User: A methionine on one helix of my target, a cyclic nucleotide-binding protein from Hyphomicrobiales, sits among the leucines of an 84-residue minibinder.

The target sequence is: MLLKSEMDLLKSVPIFSGIEPSRLKLIAYTAEAVAYRPGQAICQRGQMGDAAFVLMEGEADVSIATSAGDYVVATLKRGDVVGEISILCDTPRTATVTARGSVTALRVRKDSFLQLLKQFPEISAQVMRGLAERLSRTNDELARARSAGPGAPGLQN

The starting binder is: SDDDEEARELSVALLRLLLAEGDSEEEIRSVKRILKRVFKRMEKRARESGASRRLRERIRRFLRALDEATTLREIKEALANYLY

Computed backbone of the complex, before any changes:
């Protein structure tokens, strides 16, 4: 059962922005809106991933375990995809994702998520671009280090 | 630009790695070549910009895991470990 507000939220999320409304309804039928309370885990490190999530409302913290303890390495917001790495790589969750406040997420089961990527080239392109951008957060950290160093290097011309 | 081309290379490699249904030796070598090229450039920029030891070691660990990988599954595991 699809609520009008869920369809409006789907249309507003970049990963779905290029999809025709009739096909978007099919995506909504394969997904489930789930609410999380503050502090509740959306993904837990070490669990096998059986779903990916799209944050529809609210924010979530990504934390990793280190020898010095757990610490937050990123904050996710509306529109971000969560849990896709473990599904795509077929590995356990590598980080814990915790609702910072109240969060609504769209839960998409593993098989449905993989089918969406195979059936919708624009979704798969956007997911891969998002992953490349997360690798570019490493590049952003490199760029920040360059900016903090002995002077901002210019672009090569 | 070089950054735009690098992002495109990464996107193509990720698409091939994560959605490919085959694991031929040719595909494995091709994906490894692209990823190695990109991450070696990242390592070079990290050294030249004075990036943290943590970031530089993270990149080096990925490159070593990539060199040792012989299957697409092993490459996927290396990528997952690098991302978080």

How do they meet?

Model: That methionine, target M128, lies against L15, L18 and L19 of the binder's first helix. The binder's fourth helix and tail reach target C89, I85 and L135. All structures and binding outcomes here are computational estimates, and none has been measured. Each design is compared with the baseline, the best binder so far.

User: How do A13R, Y82F and Y84F alter the way the binder recognises the target?

Model: Binder A13 has no stable contact, Y82 touches target L135, and the terminal Y84 meets target V62, I64, A95 and R134. Predicted recognition worsens. No reliable bound structure emerges, so the added charge and the lost hydroxyls all remain suspects.

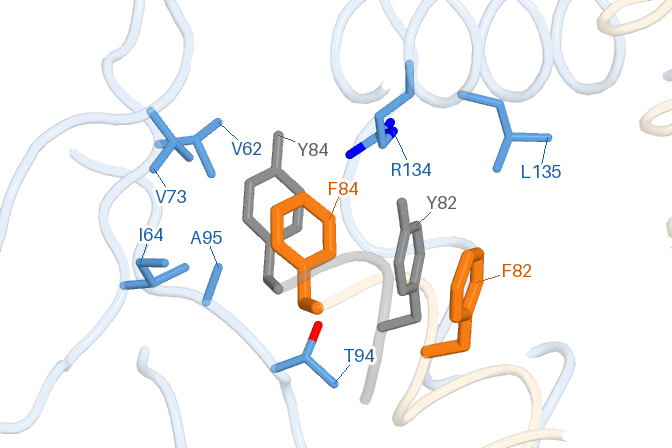
Y82F and Y84F near target V62, I64, R134 and L135, with old side chains gray, new ones orange and target residues blue. In every panel, a dashed line is a polar contact in that particular model; the description keeps to bonds found in a majority of the models.

User: What do L19V and S49Q do to affinity?

Model: Binder L19 rests on target L117 and M128, while S49 in helix 2 has no regular partner. The pair lowers predicted affinity. The binder's placement is uncertain, though valine may be too short to reach that hydrophobic patch.

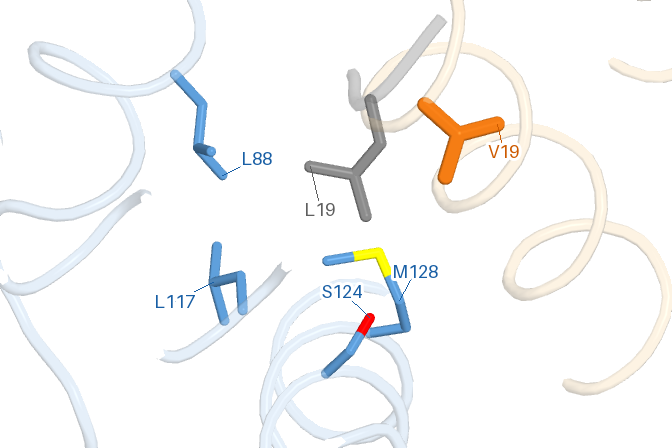
L19V beside target L117 and M128.

User: Can L14W with L79I be regarded as beneficial?

Model: Binder L14 sits against target L131 and A132, and L79 in helix 4 grazes target L135. No, the pair is predicted to be detrimental. Tryptophan could crowd the target helix, but there is no trustworthy structure to confirm that.

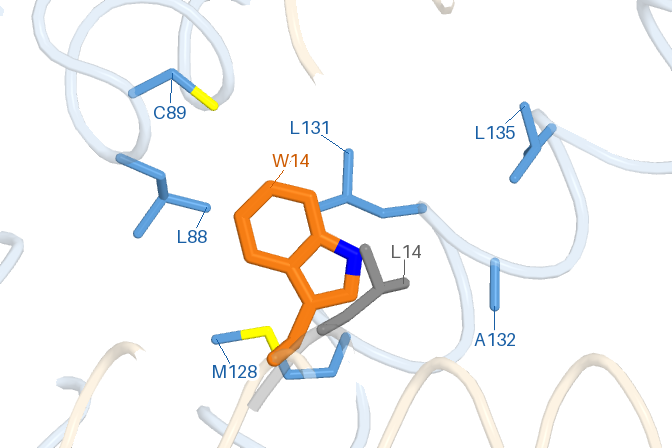
L14W among target M128, L131, A132 and L135.

User: Is binding gained or reduced with A7Y and A80I?

Model: Binder A7 in helix 1 just brushes target A132, and A80 in helix 4 lies on target C89 and T91. Computed binding is reduced, with no clear docking arrangement. Either larger side chain might fit poorly where an alanine sits.

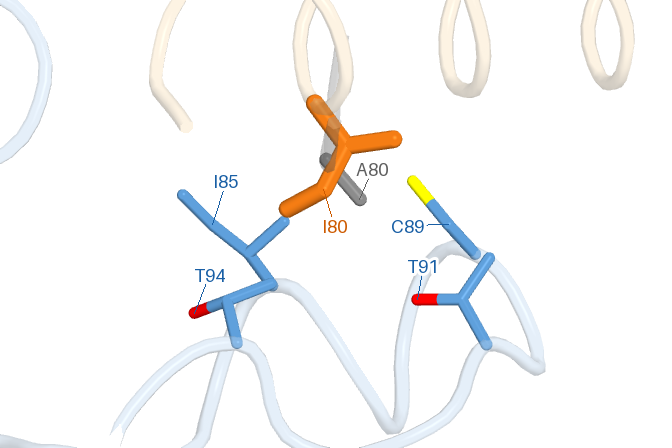
A80I facing target C89 and T91.

User: For K76V with Y84F, which way does binding move?

Model: Binder K76 in helix 4 leans on target C89, and Y84 touches the target strand residues V62 and I64. Predicted binding moves downward. The complex is too uncertain to show whether lysine's reach or tyrosine's hydroxyl is missed.

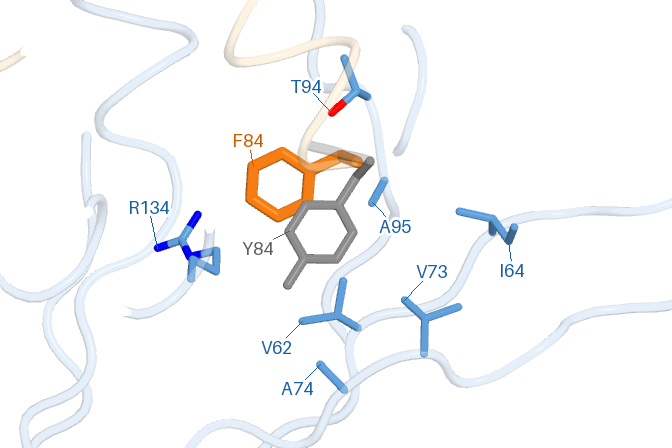
Y84F near target V62, I64, A95 and R134.

User: What happens when the binder carries L14I alone?

Model: The leucine contacts target L131 and A132. Binding is expected to deteriorate. No dependable structure results, but since both residues are hydrophobic and equal in size, shape probably matters: isoleucine branches closer to the backbone.

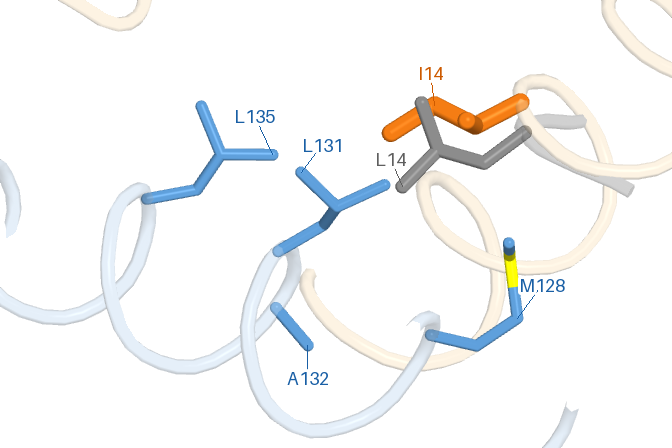
L14I opposite target L131 and A132.

User: How does Y82F by itself alter recognition?

Model: The tyrosine, in helix 4, rests against target L135. Modelled recognition worsens, and the starting binder remains the baseline. Only the hydroxyl is removed, which suggests it contributes, although the contacts do not reveal how.

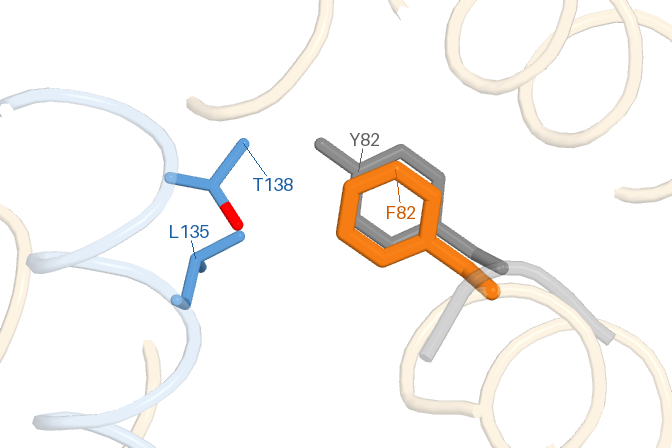
Y82F next to target L135 and T138.

User: What does A7I do to affinity?

Model: The alanine only skims target A132. The mutation raises predicted affinity greatly, and this design becomes the baseline. Binder I7 lies against target R129, A132 and E133, probably filling space along the nonpolar stems of the two charged residues. In the tail, binder L83 picks up target R134 while Y84 leaves target A95.

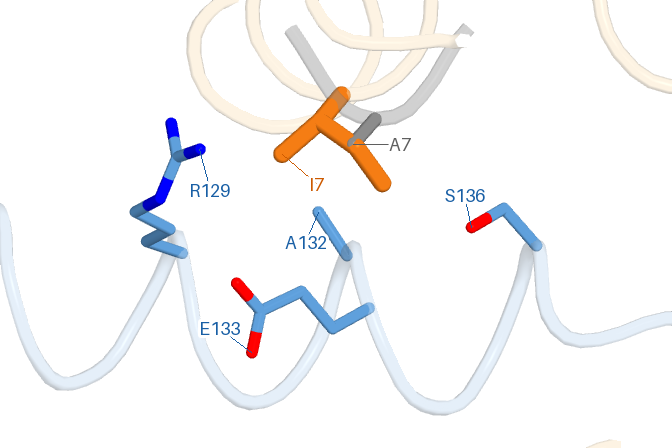
A7I beside target R129, A132 and E133.

User: Can I7P, R45P and K76E be regarded as beneficial?

Model: Binder I7 covers target R129, A132 and E133, R45 in helix 2 grazes target S136 and T138, and K76 touches target C89. No, they are predicted to be severely detrimental. No credible complex forms, plausibly because prolines disrupt two helices, though the charge reversal could also contribute.

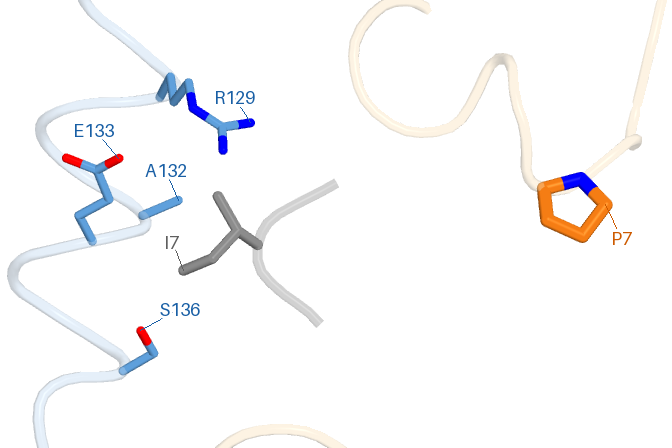
I7P laid onto the baseline's pose, near target R129, A132 and E133.

User: Is binding gained or reduced with L10Y?

Model: Binder L10 in helix 1 nestles against target A132 and L135. Predicted binding is sharply reduced. The new arrangement is unclear, but a long, rigid ring with a polar tip probably cannot fit between these helices.

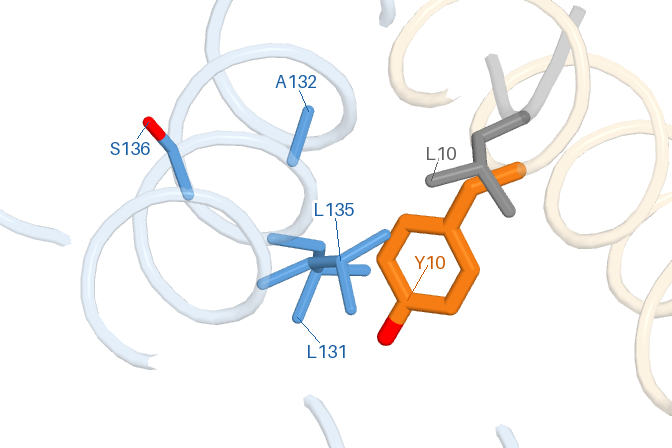
L10Y facing target A132, L135 and S136.

User: For L55F, what is the direction of any change?

Model: Binder L55 in helix 3 touches T138 in a target loop. Computed binding goes downward. F55 keeps that contact and adds target D140, and binder Y84 gains target T94. These extra contacts do not explain the decline.

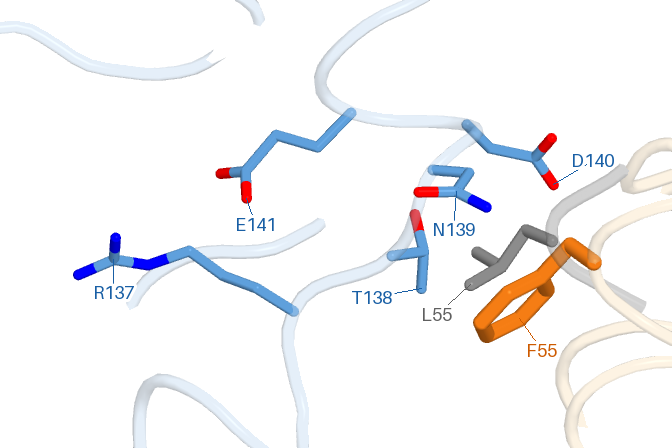
L55F alongside target T138, N139 and D140.

User: What happens with I7H, R45V and A80M?

Model: Binder I7 sits on target R129, A132 and E133, R45 brushes target S136 and T138, and A80 meets target C89 and T91. Binding is expected to deteriorate badly, with no convincing placement. Polar histidine may replace isoleucine poorly, valine may weaken helix 2, or methionine may be too large.

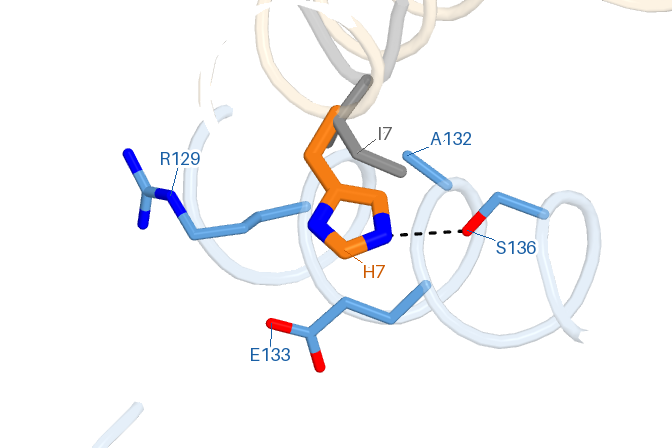
I7H near target R129, A132 and E133.

User: How do E27L and E77R alter recognition?

Model: Binder E27 in helix 2 has no lasting contact, and E77 in helix 4 hardly reaches target T91. Predicted recognition improves, and both mutations join the baseline. Neither new residue holds the target, and binder I7 loses target A132, so contacts offer no explanation. Removing negative charge might help indirectly.

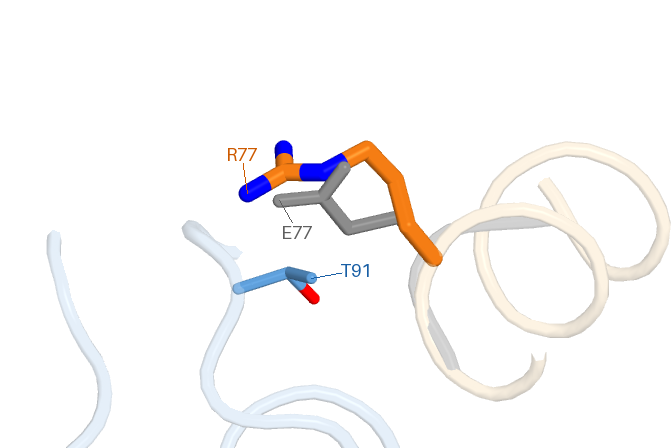
E77R with target T91.

User: What do S11I and M42K do to affinity?

Model: Binder S11 in helix 1 touches target M128, and M42 in helix 2 lightly meets target L135, T138 and N139. They lower predicted affinity substantially. I11 stays on target M128, K42 presses on target L135, and binder I7 loses target R129. Placing a charge against that leucine may be costly.

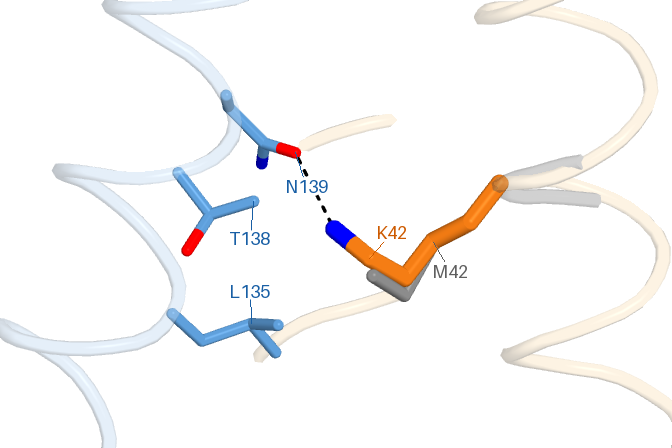
M42K beside target L135, T138 and N139.

User: Can S11I, L15F and L83V be regarded as beneficial?

Model: Binder S11 and L15 both touch target M128, and the tail's L83 meets target I85, R134 and L135. Yes, the set is predicted to be beneficial, and it enters the baseline. Both new helix residues keep target M128, with I11 adding target R129 and F15 adding target S124 and A125. V83 retains target I85 and L135, and its backbone hydrogen-bonds to target T94. Binder E6 also bonds to target S136 and I7 regains target A132, while binder L14 loses target M128.

Broader hydrophobic coverage may explain the gain, though no single mutation can take credit. Since S11I is tolerated here, M42K is the likelier problem in the previous design.

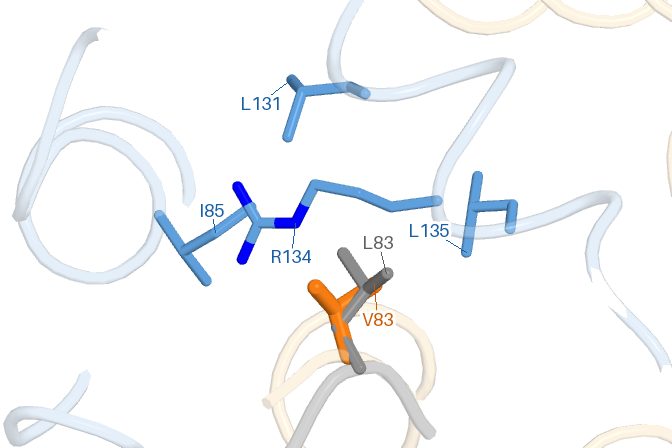
L83V among target I85, R134 and L135.

User: Is binding gained or reduced with F15M, R45I and Y84S?

Model: Binder F15 covers target S124, A125 and M128, and R45 now hydrogen-bonds to the backbone of target S136. Y84 lies on target I64, V73 and E141, its backbone bonding to target R134. Modelled binding is greatly reduced. The geometry is unresolved, but losing both rings and arginine's hydrogen bond could loosen separate parts of the interface.

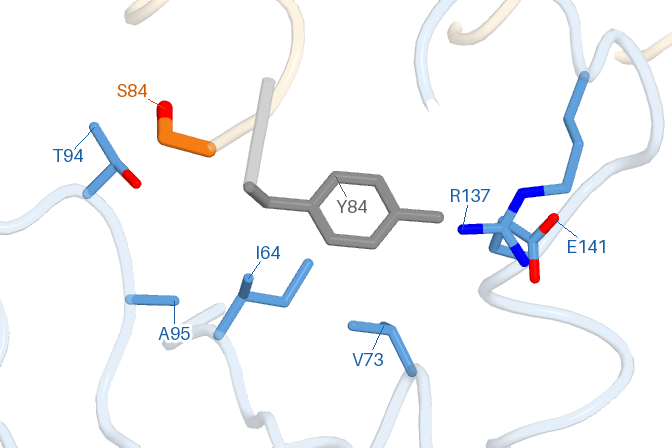
Y84S near target I64, V73 and E141.

User: For F15I, R45A and Y84F, which way does binding move?

Model: Again, binder F15 spans target S124, A125 and M128, R45 bonds to target S136, and Y84 meets target I64, V73, R134 and E141. Predicted binding moves downward. I15 keeps only target M128, F84 keeps only target I64, and A45 has no stable partner. Binder L10 also loses target S136, and binder F39 and M42 leave target L135. The thinner interface probably accounts for the drop, with each mutation's share unknown.

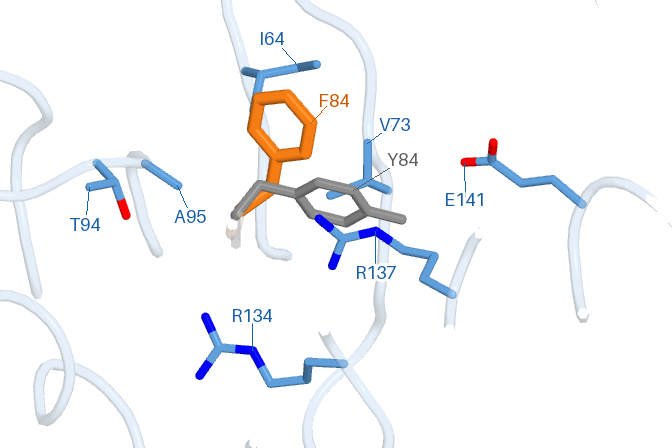
Y84F beside target I64, V73, R134 and E141.

User: Which design ranks highest overall?

Model: The one carrying A7I, S11I, L15F, E27L, E77R and L83V. It is predicted to bind far better than the start, with a confidently modelled interface.

Its sequence is: SDDDEEIRELIVALFRLLLAEGDSEELIRSVKRILKRVFKRMEKRARESGASRRLRERIRRFLRALDEATTLREIKRALANYVY

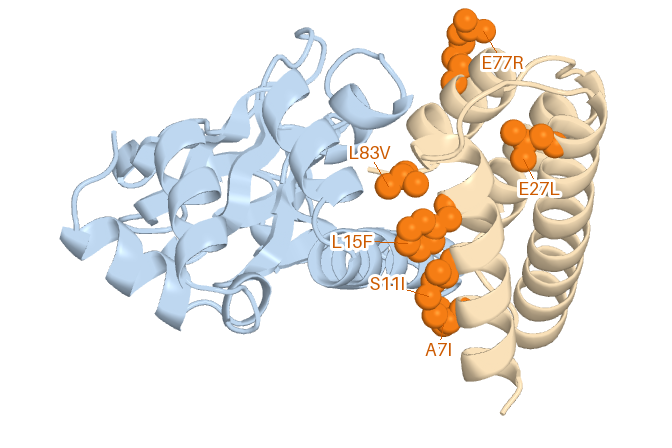
The whole final complex, with the target pale blue, the binder pale orange and side chains that differ from the start as orange spheres.

User: What does this target want from a binder?

Model: The predictions favor a hydrophobic face on binder helix 1, made of I7, L10, I11, L14, F15, L18 and L19, laid along the target surface around M128, A132 and L135. Isoleucine at 7 has the clearest support, and leucine beats the alternatives tested alone at 10 and 14, as it does at 55 in helix 3. I11, F15 and V83 are favored as a group, and L27 and R77 as a pair.

Elsewhere on the binder, they favor tyrosine at 82 against target L135. More tentatively, they favor a nonpolar residue at 42, a hydrogen-bonding arginine at 45, a small side chain at 80 and tyrosine at 84 against the target's strands. They argue against helix prolines, a charge beside target L135, and large rings where binder positions 7, 10 and 14 meet the target helix.